# Substitutions in a nanobody against a bacterial DUF302 domain-containing protein

The target is a bacterial DUF302 domain-containing protein.

Target sequence: MALNLGISRTVKLDFDDAVARVKEVFKENGFGAITEMDVKKILKEKIGADFKKYTILGMCNPKIAMEAISVSDDIGLLLPCNVCVYENKNGEIVVSAINPETLLGLVDIKEMNEKASIVKEKIIKSIDNI

Starting nanobody, numbered sequentially along the chain: QVQLAESGGGLVQAGGSLRLSCAASGRISDFVGMGWFRQAPGKERDFVAGILLFIGRTYYADSVKGRFTITRDNYKNTLYLQMDSLKPEDTAVYYCKGIKNTNSRGDILNVWGQGTLVTVSS

Predicted structure:
């Protein structure tokens, strides 16, 4: 089953360079990486599994996050905007970001939908500049 | 394209219960999220409840928390809204919505049902 959860592309960087470049381009568009999960390392430590290169970055624009949480305390369940960097079966490095329009569209609040569209455009710009 | 059709609306006395169904013509697992919205006469359409289908995480408007429950059945491709302790203020046309990405470039599709009327009498 193909899950189409976000905005993605392959990149012509090795894994570590891709993670670093993602942080750089997202920061240039106002999103800092406030969490970083090295999934391969975590799974080895927690359950002894050997897993592929996979990192999850929690990307945040603090002003936008504050505005979203001010609409409803529960909106924090949809935050931060996760960006995954991983190696696929072909050895290619993939960058995949959640599409904020699908997340915030669940609540269908007009002001939040407009902000989600702006954030989506910034995510696309960031991914295109990798 | 997947279509959504609501059913289960009707007339109920305050304090009563109803269960709404939203049947999909295709797989609901293709949606990122689904939800219920309602529109009272003369008012804008309001969010009621939503679910992120892959992880099952649910969200509720404050006005319905503790009274309404959203669930899904992936086998039947159906979304449900269990409405308990109904109030006259819950009177509205209830709509089912699905949202999906149509590509990896951020284009989305919102799919709406035609609505089902719920009337709560005092």
């Amino acid at each position: 089953m193909a899950l189409n959860l976000g905005i993605s592309r392959t990149v012509k960087l090795d894994f570590d360079d891709a993670v670093a470049r993602v942080k750089e381009v997202f920061k240039e568009n106002g999103f800092g990486a406030i969490t970083e999960m090295d999934v391969k390392k975590i799974l080895k430590e927690k359950i002894g599994a050997d897993f592929k290169k996979y990192t999850i970055l929690g990307m945040c624009n603090p002003k936008i996050a504050m505005e979203a949480i001010s609409v409803s305390d529960d909106i924090g369940l949809l935050l931060p905007c996760n960006v995954c960097v991983y190696e696929n079966k072909n050895g290619e490095i993939v960058v995949s970001a959640i599409n904020p329009e699908t997340l915030l569209g669940l609540v269908d609040i007009k002001e939040m939908n407009e902000k989600a569209s702006i954030v989506k455009e910034k995510i696309i710009k960031s991914i295109d500049n990798i | 394209q997947v279509q959504l059709a609501e059913s289960g609306g009707g007339l109920v006395q305050a304090g009563g219960s109803l269960r709404l169904s939203c049947a999909a013509s295709g797989r609901i697992s293709d949606f990122v999220g689904m939800g219920w919205f309602r529109q009272a006469p003369g008012k804008e359409r309001d969010f009621v409840a939503g679910i992120l289908l892959f992880i099952g995480r649910t969200y509720y408007a404050d006005s319905v928390k503790g009274r309404f429950t959203i669930t899904r059945d992936n086998y039947k491709n159906t979304l449900y809204l269990q409405m308990d302790s109904l109030k006259p203020e819950d009177t509205a046309v209830y709509y089912c919505k699905g949202i999906k990405n149509t590509n990896s470039r951020g284009d989305i599709l919102n799919v709406w049902g035609q609505g089902t009327l719920v009337t709560v009498s005092s």

All structures and binding effects described here are predicted by computation, and none has been measured in a laboratory.

(1) Carrying G33K/T102K, the nanobody is predicted to be a much weaker binder than the starting design, which remains the current lead. Binder G33 in CDR1 originally just grazes target L106, and binder T102 in CDR3 has only marginal contact with target N4. The variant cannot be placed reliably on the target. A long, charged lysine may fit poorly beside the hydrophobic L106, but either substitution could be responsible.

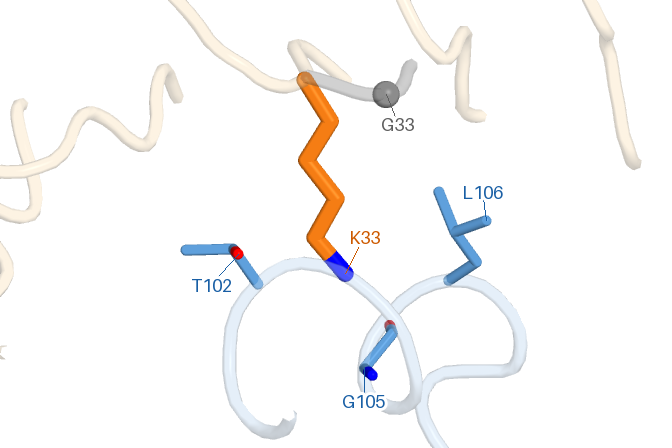
G33K is shown with target T102, G105 and L106, with the old side chain in gray, the new one in orange and target residues in blue. Dashes in these pictures mark polar contacts in a single prediction; only those that persist from model to model count as bonds in the text.

(2) The predicted verdict on T102Q/G106T is greatly reduced binding. In the current lead, binder T102 hardly reaches target N4, whereas the backbone of binder G106, also in CDR3, hydrogen-bonds to target N99 and K120. No dependable complex emerges for the variant. Glycine permits backbone shapes that branched threonine resists, so G106T may distort the loop, although its effect is not isolated.

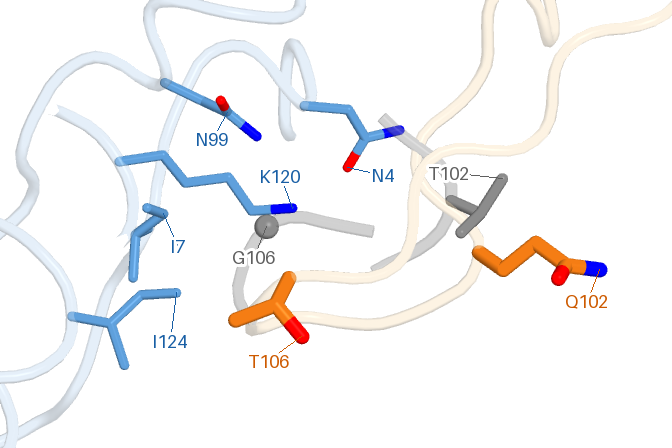
G106T and T102Q are shown with target N4, I7, N99, K120 and I124.

(3) With L52V/G106Y in place, modelled binding is far weaker than for the current lead. Before the change, binder L52 in CDR2 rests against target L103 and L106, and binder G106 supplies its backbone hydrogen bonds. The variant's position on the target is uncertain. Valine may be too short to reach the leucines, tyrosine may crowd CDR3, or both.

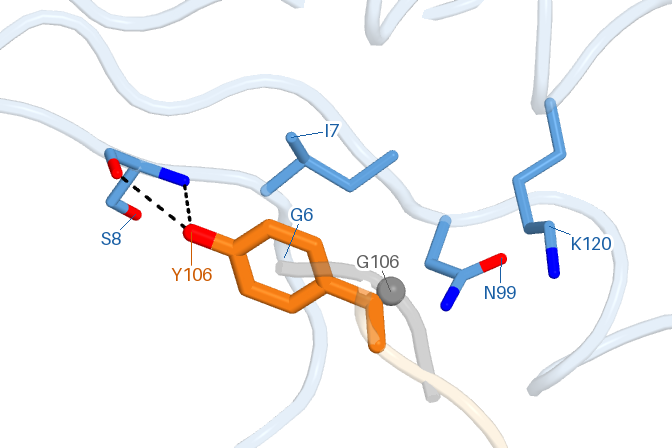
G106Y is shown with target G6, I7, S8, N99 and K120.

(4) When I51L/Y59F is introduced into the current lead, computed binding holds steady, and the pair is not retained. Binder position 51 only skims target L106 with either side chain. Binder Y59 lies against target L106, while F59 merely brushes target L77 and L78, and binder L52 loses its contact with target L103. The thinner contacts do not explain the unchanged outcome.

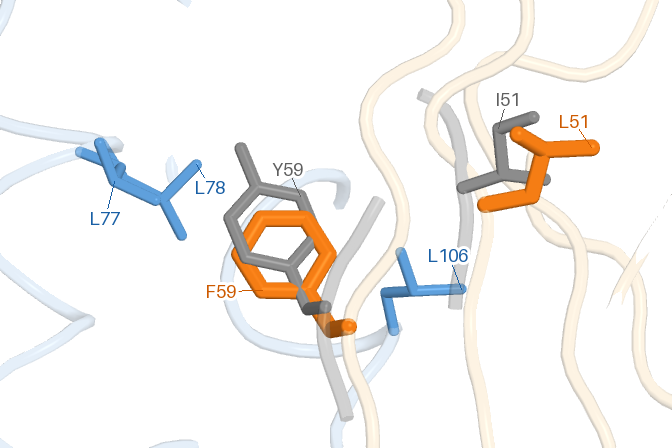
Y59F and I51L are shown with target L77, L78 and L106.

(5) Carrying R105G/G106R, the nanobody is expected to bind more weakly than the current lead. The salt bridge to target D128 passes from binder R105 to R106, which also meets target I7. Binder G105 takes over the backbone hydrogen bond to target N99, but not the one to K120. Nearby, binder N101 loses hydrogen bonds to target N4 and N99 and gains one to target T102. Shifting the arginine may therefore unsettle the loop even though the charge pair survives.

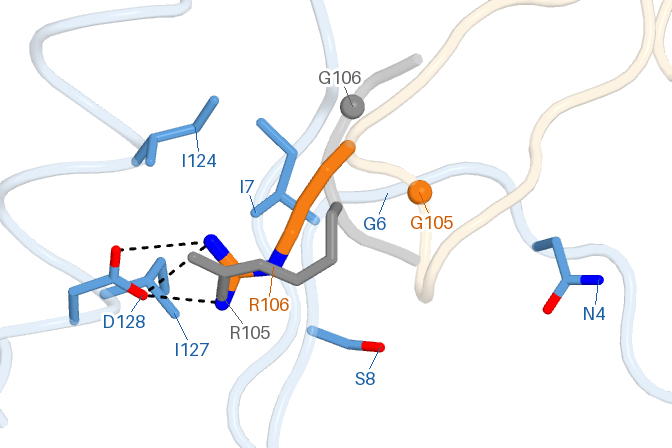
G106R and R105G are shown with target residues including I7, I124 and D128.

(6) The computed verdict on G33W is sharply reduced binding. Tryptophan replaces a glycine that lies just within reach of target L106, and the model no longer finds a convincing bound arrangement. This single substitution, consistent with the lysine in variant 1, suggests that binder position 33 has little room for a large side chain.

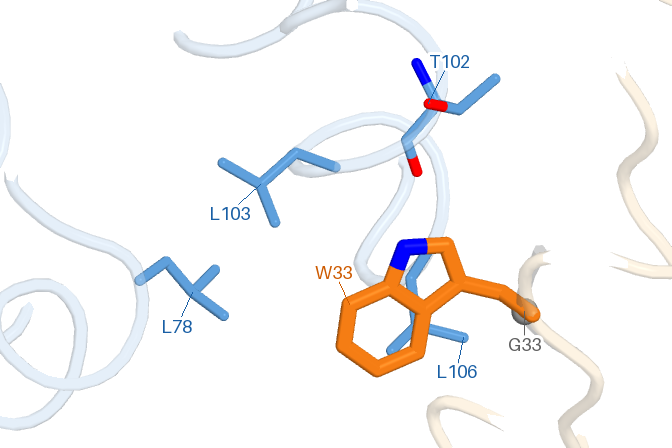
G33W is shown with target L78, T102, L103 and L106.

(7) With Y59I/I99N in place, predicted binding is stronger, and this variant becomes the current lead. Binder position 59 moves its contact from target L106 to L78, a suitable partner for isoleucine. In CDR3, binder I99 lay against target T102 and G105; the asparagine stays against T102 and hydrogen-bonds to its backbone. Binder N101 also gains a hydrogen bond to that threonine. An amide may suit this polar spot better than a hydrocarbon, but the gain belongs to the pair.

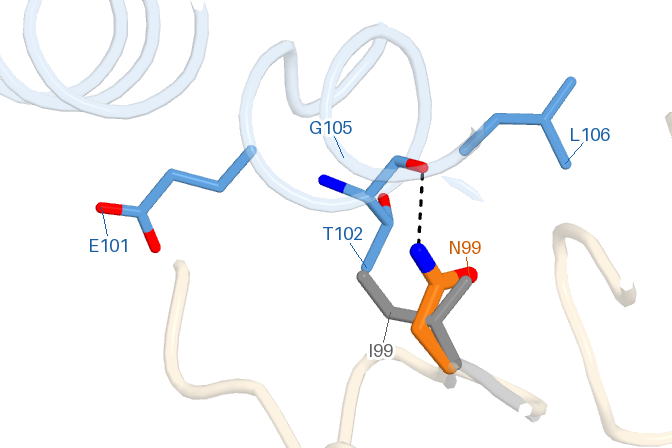
I99N is shown with target E101, T102, G105 and L106.

(8) When L52I/I108F is introduced into the current lead, modelled binding declines. Binder L52 spans target L78, L103 and L106, whereas I52 reaches only L103. Binder F108 contacts target E101 and T102, as I108 did. Poorer coverage of the leucine patch is a plausible cause, though a cost from the larger phenylalanine cannot be excluded.

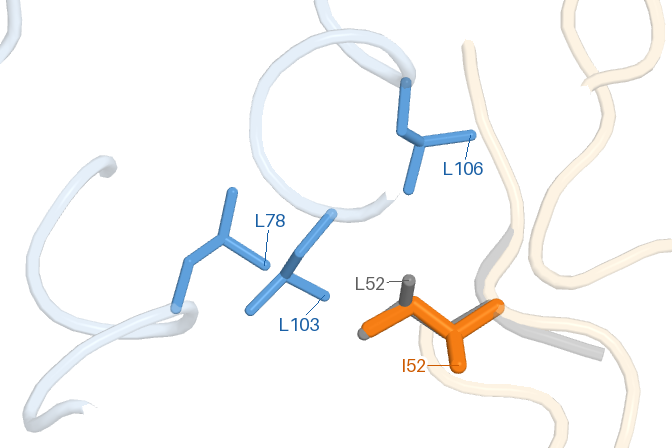
L52I is shown with target L78, L103 and L106.

(9) Carrying L52Y, the nanobody is predicted to be a stronger binder, and it becomes the current lead. Binder Y52 keeps the contacts with target L78, L103 and L106 and adds a hydrogen bond to the L103 backbone. Tyrosine appears to suit this site by pairing a broad hydrophobic ring with a polar tip. The gain comes although binder I59 loses contact with target L78 and binder K97 loses its salt bridge to target D108.

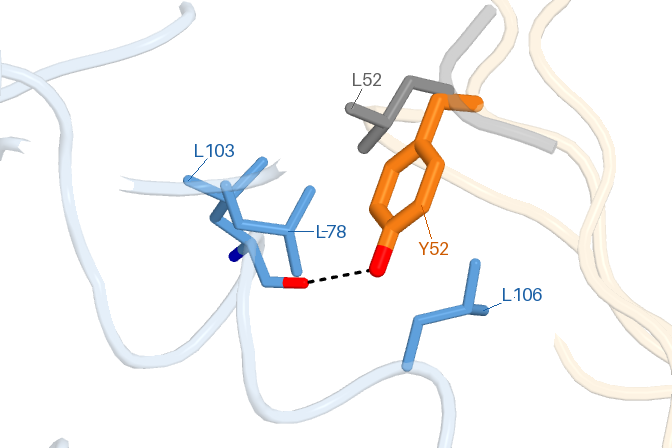
L52Y is shown with target L78, L103 and L106.

(10) The modelled verdict on G50P/R57L is improved binding, and both CDR2 substitutions join the current lead. Binder G50 and R57 had only glancing contact with target L106 and L77, respectively. P50 now sits against target L106 and V107, and L57 against target D74, L77 and L78. Binder V32, F47 and I59 also gain contacts with target L5, V71 and S72, respectively. Fuller burial of this largely hydrophobic surface probably accounts for the result, though the share of each substitution is unknown.

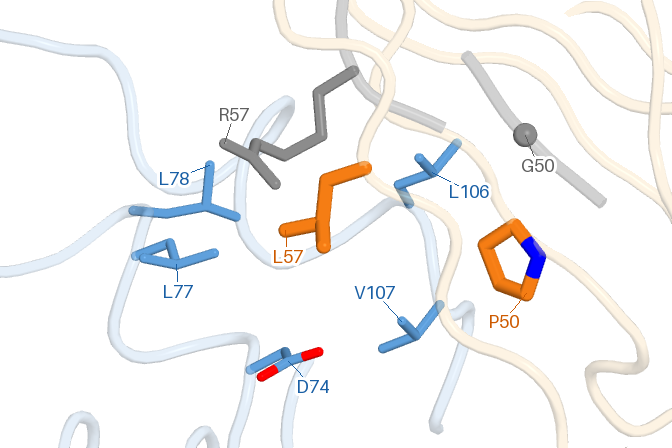
R57L and G50P are shown with target D74, L77, L78, L106 and V107.

(11) With N101R in place, computed binding is much weaker than for the current lead. Binder N101 hydrogen-bonds to the backbone of target N4 and L5 and to target N99 and T102. Arginine replaces this network with a contact on target N4 and a hydrogen bond to the target G6 backbone. New salt bridges, from binder R105 to target E121 and binder D107 to target K120, do not compensate. The site seems to need a compact amide that both donates and accepts hydrogen bonds.

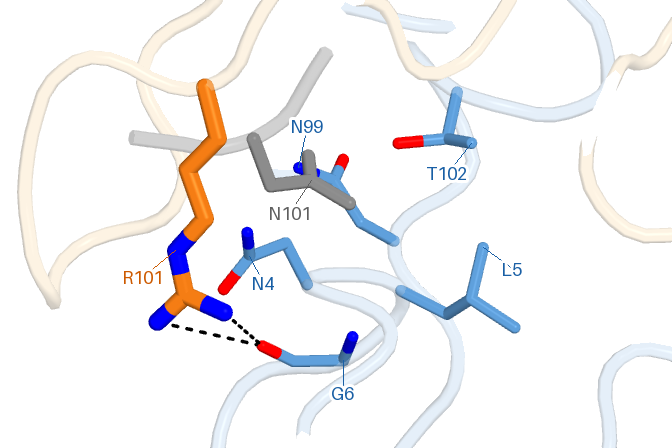
N101R is shown with target N4, L5, G6, N99 and T102.

(12) When M34F/F54Y is introduced into the current lead, predicted binding declines. Binder position 34 stays at the fringe of target L106. Binder F54 touches target L3, L5 and L103, but Y54 no longer reaches L103, and binder L57, I59 and K97 also lose contacts. The added hydroxyl may be unwelcome among leucines, or the bulkier F34 may act indirectly.

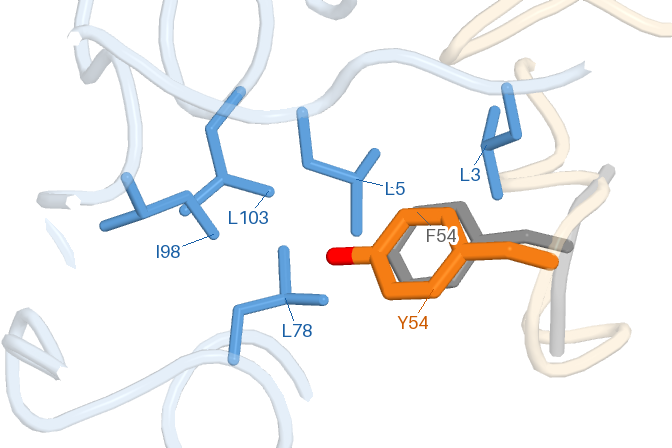
F54Y is shown with target L3, L5, L78, I98 and L103.

(13) Carrying V32T/R105G, the nanobody is expected to be a far weaker binder than the current lead. Binder V32 in CDR1 meets target L5 and T102, while the more polar T32 keeps only L5. Binder position 105 is peripheral to target I7 and I124 before and after. Binder K97 and N99 lose hydrogen bonds to the backbone of target L106 and T102, respectively. Added polarity at 32 or a looser CDR3 could each contribute.

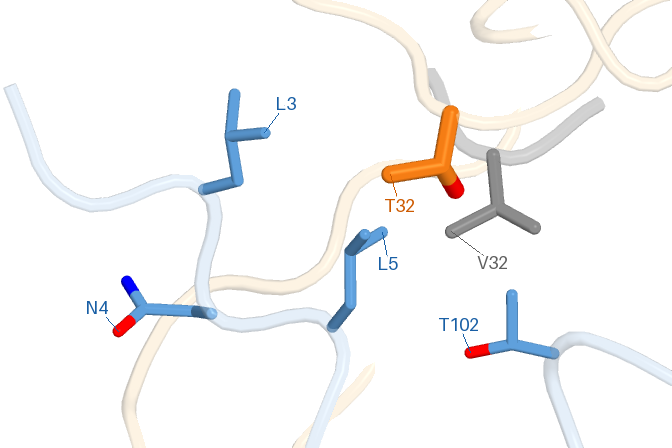
V32T is shown with target L3, N4, L5 and T102.

(14) The predicted verdict on Y52M is reduced binding. Methionine retains contact with target L103 but gives up L78, L106 and the backbone hydrogen bond. Neighbouring binder residues F54, L57 and I59 lose contacts too, and a new salt bridge between binder K65 and target D74 does not restore the balance. A flexible hydrophobic chain apparently cannot replace the ring and hydroxyl.

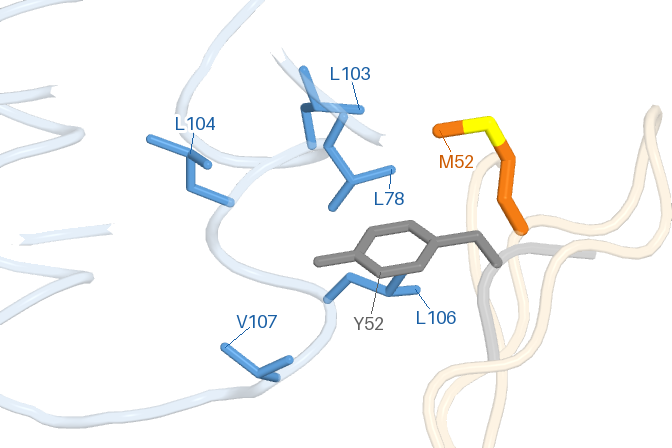
Y52M is shown with target L78, L103, L104, L106 and V107.

(15) With Y52L/N99I in place, modelled binding is far weaker than for the current lead. Both substitutions restore starting residues. Binder L52 contacts only target L103, binder I99 still contacts target T102, and neither side chain can hydrogen-bond to the target backbone. Binder L57 also comes away from target D74 and L78. The result agrees with variants 7 and 9 and suggests that these hydrogen bonds matter.

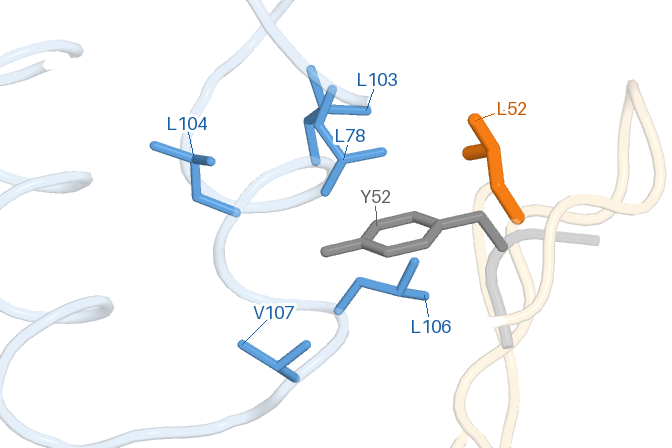
Y52L is shown with target L78, L103, L104, L106 and V107.

(16) When F54L/I59Y is introduced into the current lead, computed binding declines steeply. The smaller binder L54 keeps target L3 and L5 but loses L103, as Y54 did. Binder Y59 trades the isoleucine's packing against target S72 and I75 for a hydrogen bond to S72 and contact with D74. Binder V32, F47 and L57 lose contacts as well, suggesting a broadly poorer fit that cannot be assigned to either substitution alone.

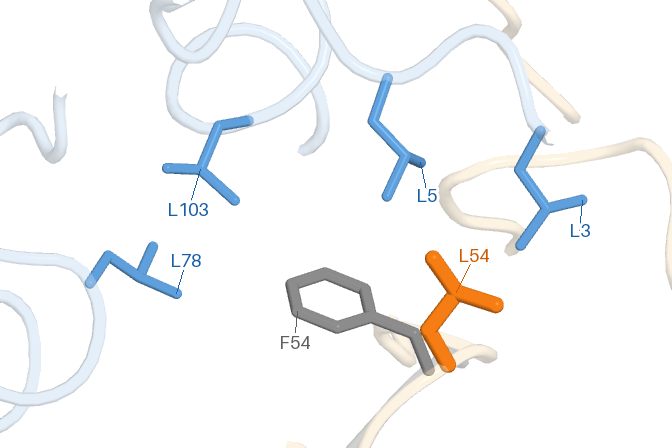
F54L is shown with target L3, L5, L78 and L103.

The best design overall is variant 10, which carries G50P/L52Y/R57L/Y59I/I99N and is predicted to bind far more strongly than the starting nanobody.

Final sequence: QVQLAESGGGLVQAGGSLRLSCAASGRISDFVGMGWFRQAPGKERDFVAPIYLFIGLTIYADSVKGRFTITRDNYKNTLYLQMDSLKPEDTAVYYCKGNKNTNSRGDILNVWGQGTLVTVSS

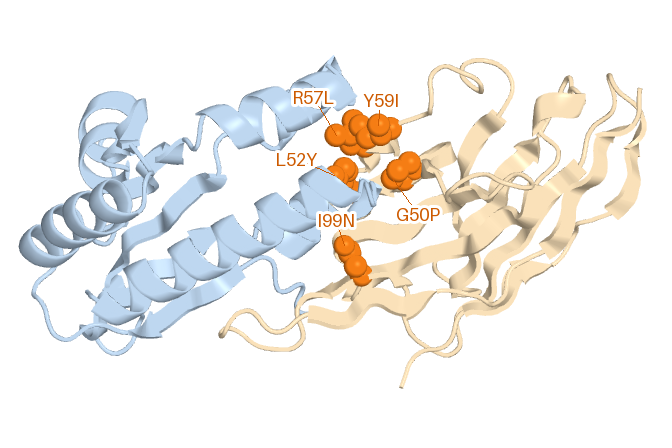
The final complex is shown with the target in pale blue, the binder in pale orange and the side chains that differ from the start as orange spheres.

The predictions favor a binder that covers the target's leucine-rich surface with a hydrophobic CDR2. The clearest preference is for tyrosine at binder position 52, which spans target L78, L103 and L106 and hydrogen-bonds to the L103 backbone. Around it, the favored set is P50 against target L106 and V107, F54 against L3, L5 and L103, L57 against D74, L77 and L78, and I59 against S72 and I75. Binder V32 extends this cover to target L5 and T102. Support for these surrounding positions comes only from paired substitutions.

In CDR3, the predictions favor short polar side chains that reach the target backbone, with asparagine at binder position 101 and, less certainly, at 99. Binder K97 and R45 form salt bridges with target D108 in the final model, and framework F37, F47 and W112 add packing, although none of these is varied.

The predictions disfavor bulk at binder position 33, arginine at 101 and aliphatic replacements for Y52. Every variant that replaces binder G106, F54 or R105 also fares worse, always alongside another substitution. New salt bridges do not appear to make up for lost hydrophobic packing or lost hydrogen bonds to the target backbone.